# Substitutions in an antibody Fv against a Pseudoalteromonas orphan protein

The starting design is an antibody Fv that sits across a mostly helical face of an orphan protein from Pseudoalteromonas. Every structure here is a computer model, and every binding outcome is predicted from those models, not measured.

The target, possibly one domain of the protein: MNQAVLFNDDVSFDAQLQQLTFSAMANGQLIQCVIELTNFKLANKNEALVYFQLYKFDYEELAEQLIEDEEYDDNGLIVITQEF

The starting design: VH: DVQLQESGPSLVKPSQTLSLTCSVTGDSISRDPWSWIRKFPGNRLEYMGYVFIEDYTGYNPSLKSRISITRDTSKNQYYLDLNSVTTEDTATYYCANLGRPYWGQGTLVTVSA VL: DIVLTQSPATLSVTPGNSVSLSCRASQSIGNLLHWYQQKSHESPRLLIKYVSRLLSGIPSRFSGSGSGTDFTLSINSVETEDFGMYFCQQIHDLVLTFGGGTKLEIK

The two are predicted to dock like this:
Amino acid sequence: MNQAVLFNDDVSFDAQLQQLTFSAMANGQLIQCVIELTNFKLANKNEALVYFQLYKFDYEELAEQLIEDEEYDDNGLIVITQEF
Amino acid sequence: DVQLQESGPSLVKPSQTLSLTCSVTGDSISRDPWSWIRKFPGNRLEYMGYVFIEDYTGYNPSLKSRISITRDTSKNQYYLDLNSVTTEDTATYYCANLGRPYWGQGTLVTVSA
Amino acid sequence: DIVLTQSPATLSVTPGNSVSLSCRASQSIGNLLHWYQQKSHESPRLLIKYVSRLLSGIPSRFSGSGSGTDFTLSINSVETEDFGMYFCQQIHDLVLTFGGGTKLEIK
């Protein structure tokens, strides 16, 4: 039996930190996922959301794998970089 | 299944506006960026731009003064307008969602007097 | 603007032989590069994401390598269905760009 990870459609962007956040539900737990944008700076929310929607499934696939592997940081977050 | 279908005139005269429609079935256009790409007769591909939520757009700088990409979510369609065309705009035009990805089959538009 | 330069423009090969196609970026783009195939009268087909990640259904004879500014698409033992155009695409900038393409043709 697989352990389903269900992603919410709730992405947000912090321009100062250059981070995108989105959440998932796994085993009844709400899990926060953070994408650290390291290769280029996104100037505003719209650019960040375009970027996220273009590559959403790639990030969700990686986040699912990290959740299954229990690769949480010290704050309980799943942290992802732009490069795979 | 999701289908993208380009429609519009196949022949446009120089100095006119090239206008195309992309009709999308099987998915809503409301939340994704949706793009136009063209292929020139020499097989070079050019990314033209996208439209996104709240009608936010991004355009190839080489086209910025002539291009407009818009959408109508109630019809599940998005559009390309390219102003002041010349014969160098002759190309096959594709609509696409590059994130999934989905591609239309393309429509050849010839610019000729 | 990020310019992607593909070489050679045309590559002639006998089926069964192996080839490598080059893509060079005008500035470093990390591994933010995709590869497309386009056969005559077809829409572009995404083959490889992020330099080296083959999409499901793409034959294992395709592979990609490189980072930064220099990237390679390799086809081990070319088959007749592989002939067509190959494009690299940078995904570093939001206004995406394509390379000029390499035409793979039968020798």

Numbering runs sequentially along each chain, not by an antibody scheme. Binder residues are marked heavy or light, and unmarked ones belong to the target.

Heavy P33, Y50 and F52 gather around V50 on the helical face, while heavy R31 forms a salt bridge with D9 in a loop. Light K49 and Y50 engage D58, and CDR-L3 spans N39, F40, Y51 and Y55. Each step is compared with the baseline, the best design so far.

## What do heavy R31N and light Y50Q do?

Computed binding goes down sharply. In CDR-H1, neutral heavy N31 gives up the D9 salt bridge and only grazes Q53. In CDR-L2, light Q50 stays against F84 but hydrogen-bonds to Q82 instead of D58. Either loss could matter.

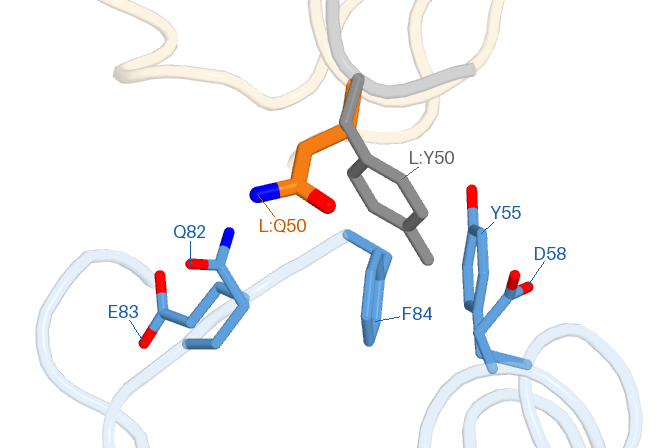
Light Y50Q near D58, Q82 and F84, with the old side chain gray, the new one orange and target residues blue. Throughout, dashed lines are the polar contacts of just the one model drawn; the text counts only contacts that most of the models share.

## How do heavy G99L, heavy R100Y and light L94N fare?

Predicted affinity is lower, and the Fv adopts a different pose. In CDR-H3, heavy L99 meets L17, Q18 and K41, while heavy Y100 loses the arginine's contact with F57. Polar light N94 leaves L42, E47 and Y51 for a backbone hydrogen bond with Q16.

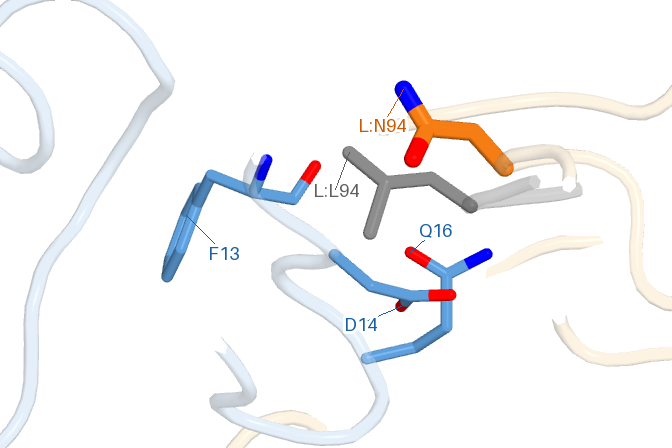
Light L94N near F13, D14 and Q16, with the old binder laid onto the new pose.

## What comes of heavy R31S and light I91R?

Computed binding is about unchanged. Heavy S31 drops the D9 salt bridge, while light R91 in CDR-L3 replaces packing against Y55 with a backbone hydrogen bond to it. Light R53 also pairs with D58. The D9 bridge appears dispensable, at least alongside these gains.

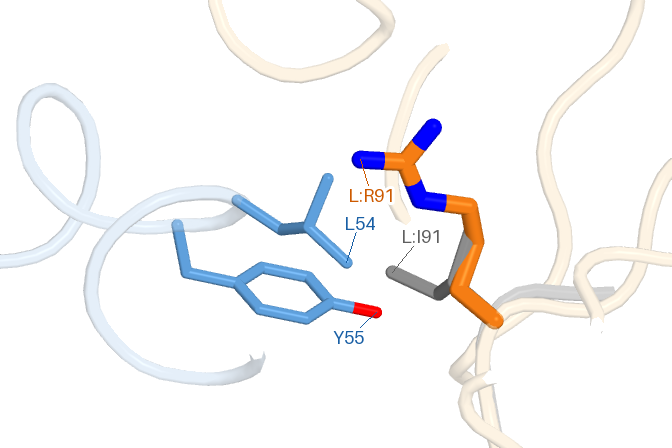
Light I91R beside L54 and Y55.

## What about heavy P33Y, light Y50W and light L94P?

The calculation strongly disfavors them, and finds no reliable placement for the Fv. Larger rings replace heavy P33, which lay against V50, Q53 and L54, and light Y50, whose hydroxyl could bond to D58. Proline also constrains CDR-L3. The culprit is unclear.

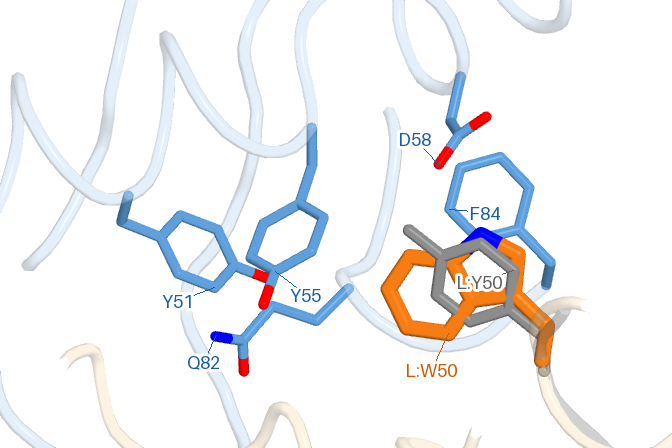
Light Y50W near Y55, D58 and F84, laid onto the earlier pose.

## Where do heavy Y56I, light L32G and light L94P lead?

Predicted affinity is far lower, and the pose is uncertain. Heavy Y56 in CDR-H2 loses the ring that touched N46, and light L32 in CDR-L1 loses the side chain that touched N39. Light L94P recurs, making it a suspect, though an unproven one.

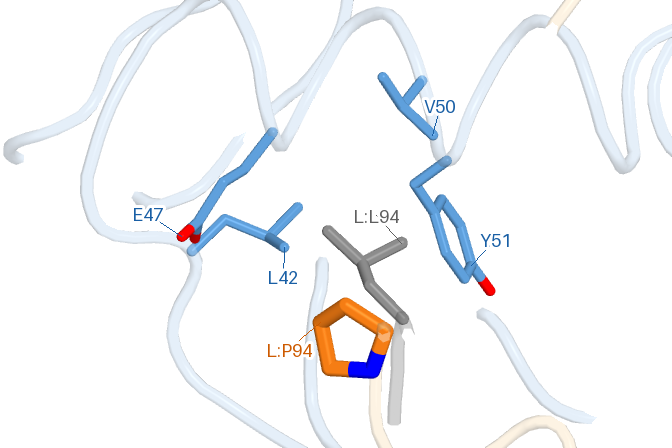
Light L94P near L42, E47 and Y51, laid onto the earlier pose.

## What does heavy Y50T do alone?

Computed binding falls steeply, with no dependable model of the complex. The CDR-H2 tyrosine rested on V50, and threonine is probably too short to cover that hydrophobic side chain.

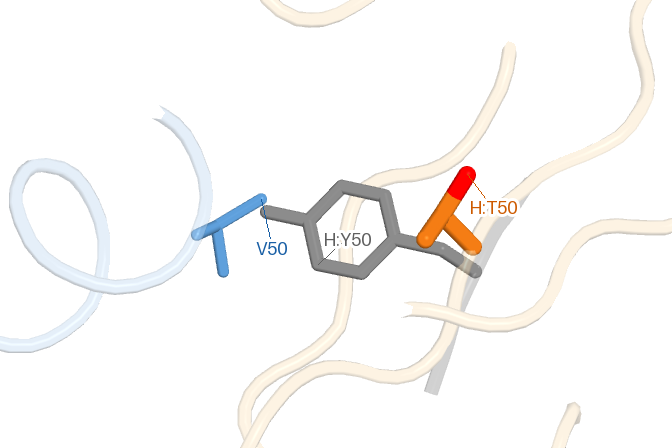
Heavy Y50T beside V50, laid onto the earlier pose.

## How do heavy P33F, light N31K and light I91L compare?

The calculation has no real preference. Heavy F33 covers V50, Q53 and L54 as proline did, so a ring can fit here. Light L91 touches L54 as well as Y55, but light K31 loses E83 despite its complementary charge. Gains and losses may cancel.

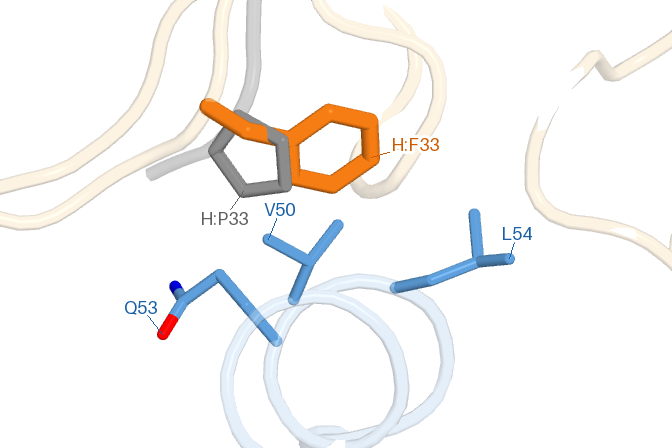
Heavy P33F against V50, Q53 and L54.

## What happens with light L32N and I91R?

Predicted affinity is lower. Light N32 leaves N39 to hydrogen-bond with Y55 and the F84 backbone, and light R91 bonds to Y55 through the backbone. Hydrogen bonds from heavy D32 to Q53 and light H92 to N39 disappear. Since light I91R was tolerated earlier, asparagine may be a poor match for these aromatic neighbors.

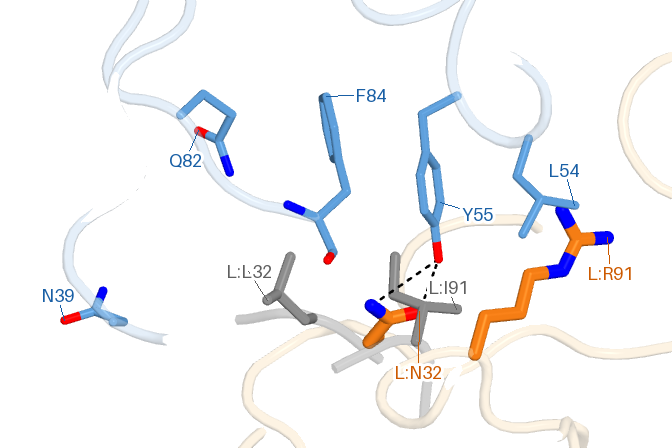
Light L32N and I91R near N39, Y55 and F84.

## What follows from heavy Y56R, heavy G99P and light L94F?

They are heavily disfavored by the calculation, which cannot settle on a pose. A charge replaces the ring beside N46, rigid proline replaces flexible glycine near L54 and F57, and a bulkier residue faces Y51. Any of these could disrupt the fit.

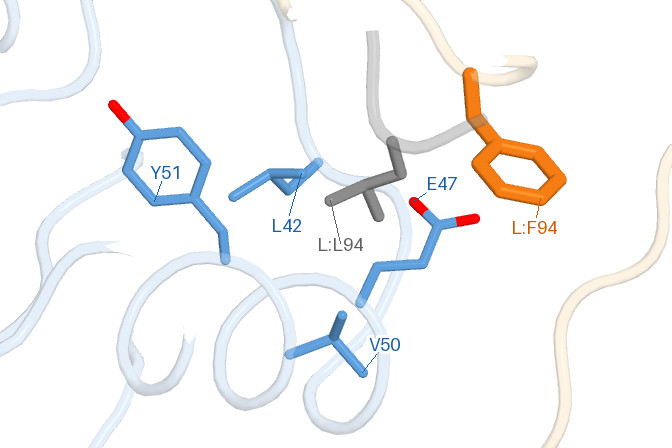
Light L94F near L42, E47 and Y51, laid onto the earlier pose.

## How does heavy F52L fare?

Computed binding drops a long way, and the placement becomes unreliable. The CDR-H2 phenylalanine lay across L49, V50 and Q53. Leucine is also hydrophobic, so its branched shape may be the problem in this background.

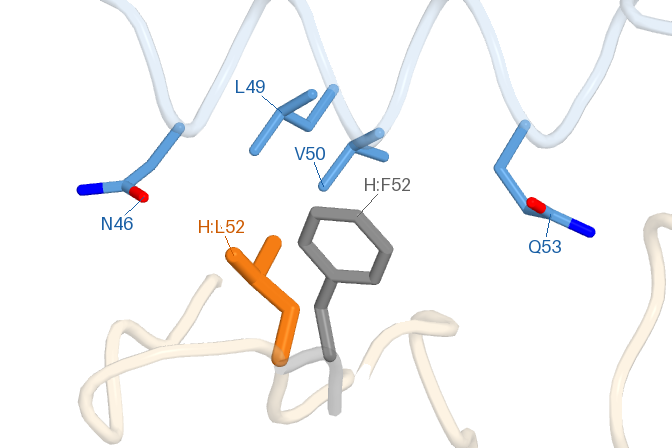
Heavy F52L near L49, V50 and Q53.

## What do heavy R31E, P33I and G99V change?

Predicted affinity is lower. Heavy E31 cannot form a salt bridge with acidic D9. Heavy I33 keeps proline's partners, and heavy V99 presses on L54 and F57, which glycine only brushed. Meanwhile, light L32 and H92 lose N39, so filling that space may shift the Fv.

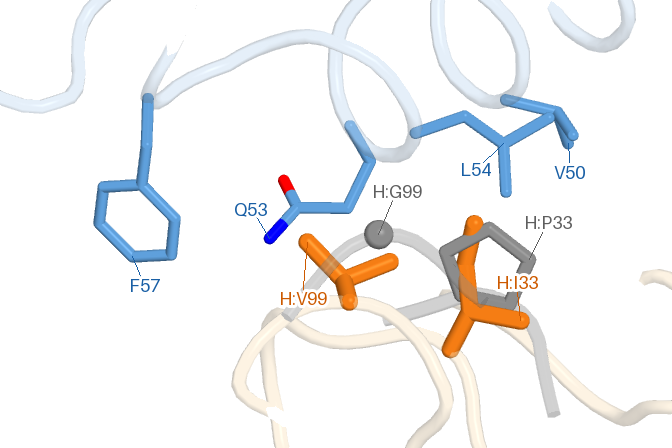
Heavy P33I and G99V near V50, Q53, L54 and F57.

## What comes of light L55E, I91R and H92K?

Computed binding goes up, and this design becomes the baseline. Light R91 makes its backbone hydrogen bond to Y55, and light K92 keeps F40 while releasing N39. Light Y50 gains contact with Y55, and light L96 with L54. Position 55 of the light chain has no lasting target contact before or after.

Step three showed similar gains without a predicted benefit, so the contacts do not fully explain this result, and no single substitution can take credit.

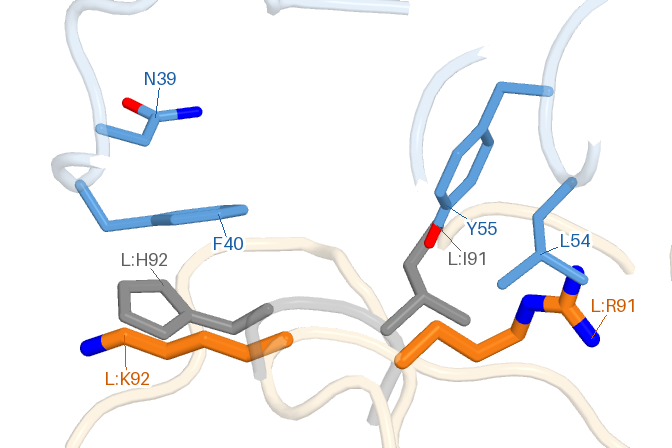
Light H92K and I91R near N39, F40, L54 and Y55.

## What about heavy P33V and light V51A?

The calculation favors the pair, and both are carried forward. Heavy V33 meets V50, Q53 and L54 as proline did, and neighboring heavy D32 regains a hydrogen bond to Q53, perhaps because the loop is less constrained. Light position 51, in CDR-L2, stays off the target, so any contribution there is probably indirect.

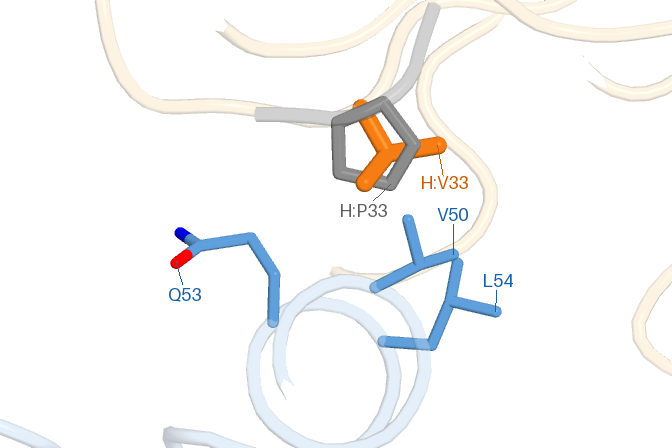
Heavy P33V against V50, Q53 and L54.

## Where do heavy V33P and F52A lead?

Predicted affinity holds roughly level, and the baseline stays. The restored proline keeps valine's partners. Heavy A52 hardly reaches V50, but adjacent heavy I53 picks up L49. Given the earlier leucine result, this suggests that a small residue lets a neighbor compensate, although the background also differs.

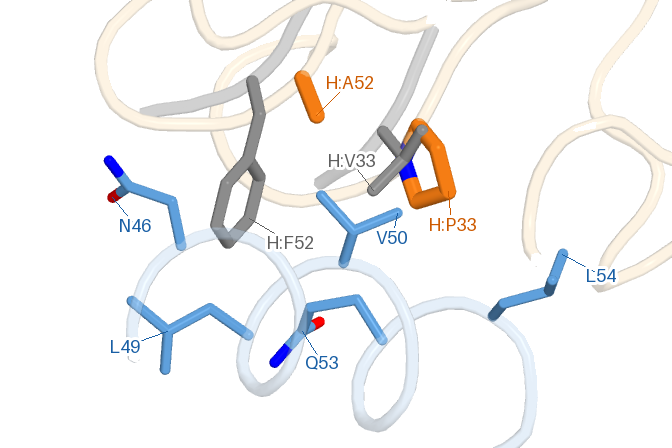
Heavy V33P and F52A near L49, V50, Q53 and L54.

## What does heavy G99A do?

Computed binding goes down. The added methyl group contacts L54, yet that is no advantage. CDR-H3 may need glycine's lack of bulk or its backbone freedom, which would fit the earlier results with leucine, proline and valine.

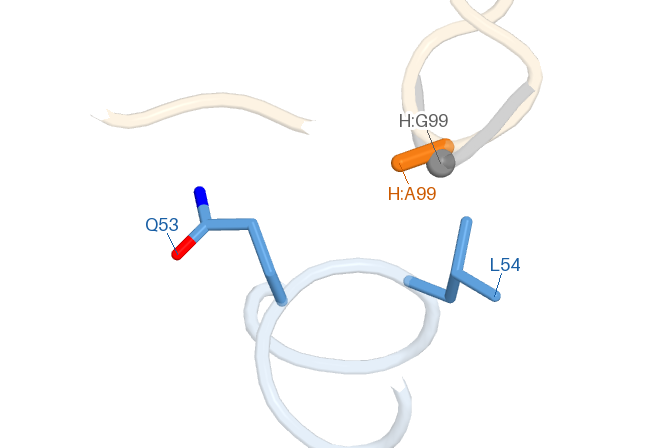
Heavy G99A beside Q53 and L54.

## How do heavy V33I and G99L compare?

Predicted affinity is much lower. Heavy L99 contacts Q53 and L54, while heavy I33 keeps Q53 but loses V50 and L54. The salt bridge from light K49 to D58 also breaks. The larger side chains plausibly crowd the helix and displace the Fv.

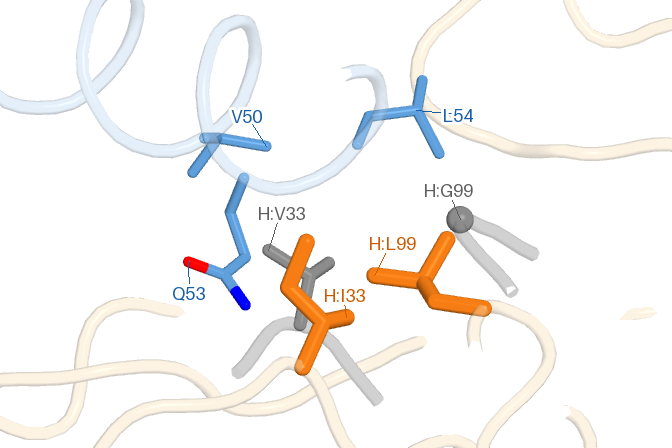
Heavy V33I and G99L near V50, Q53 and L54.

## What happens with light L32W?

Computed binding goes up, and the tryptophan is kept. In the baseline, leucine touches F40 and Y55. Tryptophan retains both and reaches Y51, Q82 and F84, while light R91 adds packing and a further hydrogen bond with Y55. The broad ring probably suits this aromatic cluster, which would also explain why glycine and asparagine appear only in disfavored designs.

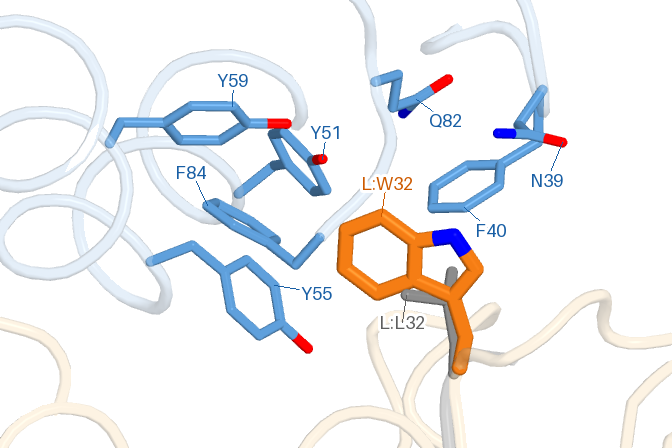
Light L32W among F40, Y51, Y55, Q82 and F84.

## What does this target want?

The best design carries heavy P33V and light L32W, V51A, L55E, I91R and H92K. Its predicted affinity is far higher than the starting design's, and its interface is modeled with confidence.

Its sequence: VH: DVQLQESGPSLVKPSQTLSLTCSVTGDSISRDVWSWIRKFPGNRLEYMGYVFIEDYTGYNPSLKSRISITRDTSKNQYYLDLNSVTTEDTATYYCANLGRPYWGQGTLVTVSA VL: DIVLTQSPATLSVTPGNSVSLSCRASQSIGNWLHWYQQKSHESPRLLIKYASRLESGIPSRFSGSGSGTDFTLSINSVETEDFGMYFCQQRKDLVLTFGGGTKLEIK

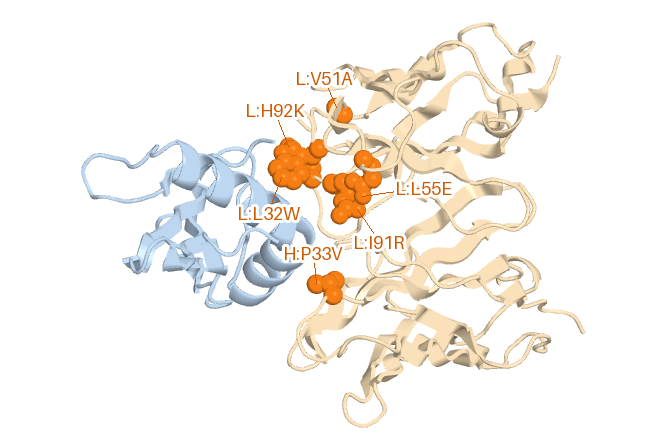
The final complex, with the target pale blue, the binder pale orange and side chains that differ from the start as orange spheres.

The predictions favor hydrophobic cover for the helical face around V50, Q53 and L54: tyrosine at heavy 50 and a nonpolar residue such as valine at heavy 33. At heavy 52, phenylalanine works and alanine is tolerated in one combination. The aromatic cluster of F40, Y51, Y55 and F84 favors tryptophan at light 32, with light R91 and K92 alongside.

Acidic D58 and E61 are met by positive charges from light K49 and R53, and light Y50 hydrogen-bonds to D58. Keeping light Y50, light L94 and heavy Y56 looks prudent, though they were only ever replaced in combinations.

The calculations argue against threonine at heavy 50, leucine at heavy 52 and giving up glycine at heavy 99, where added contact consistently comes with lower predicted affinity.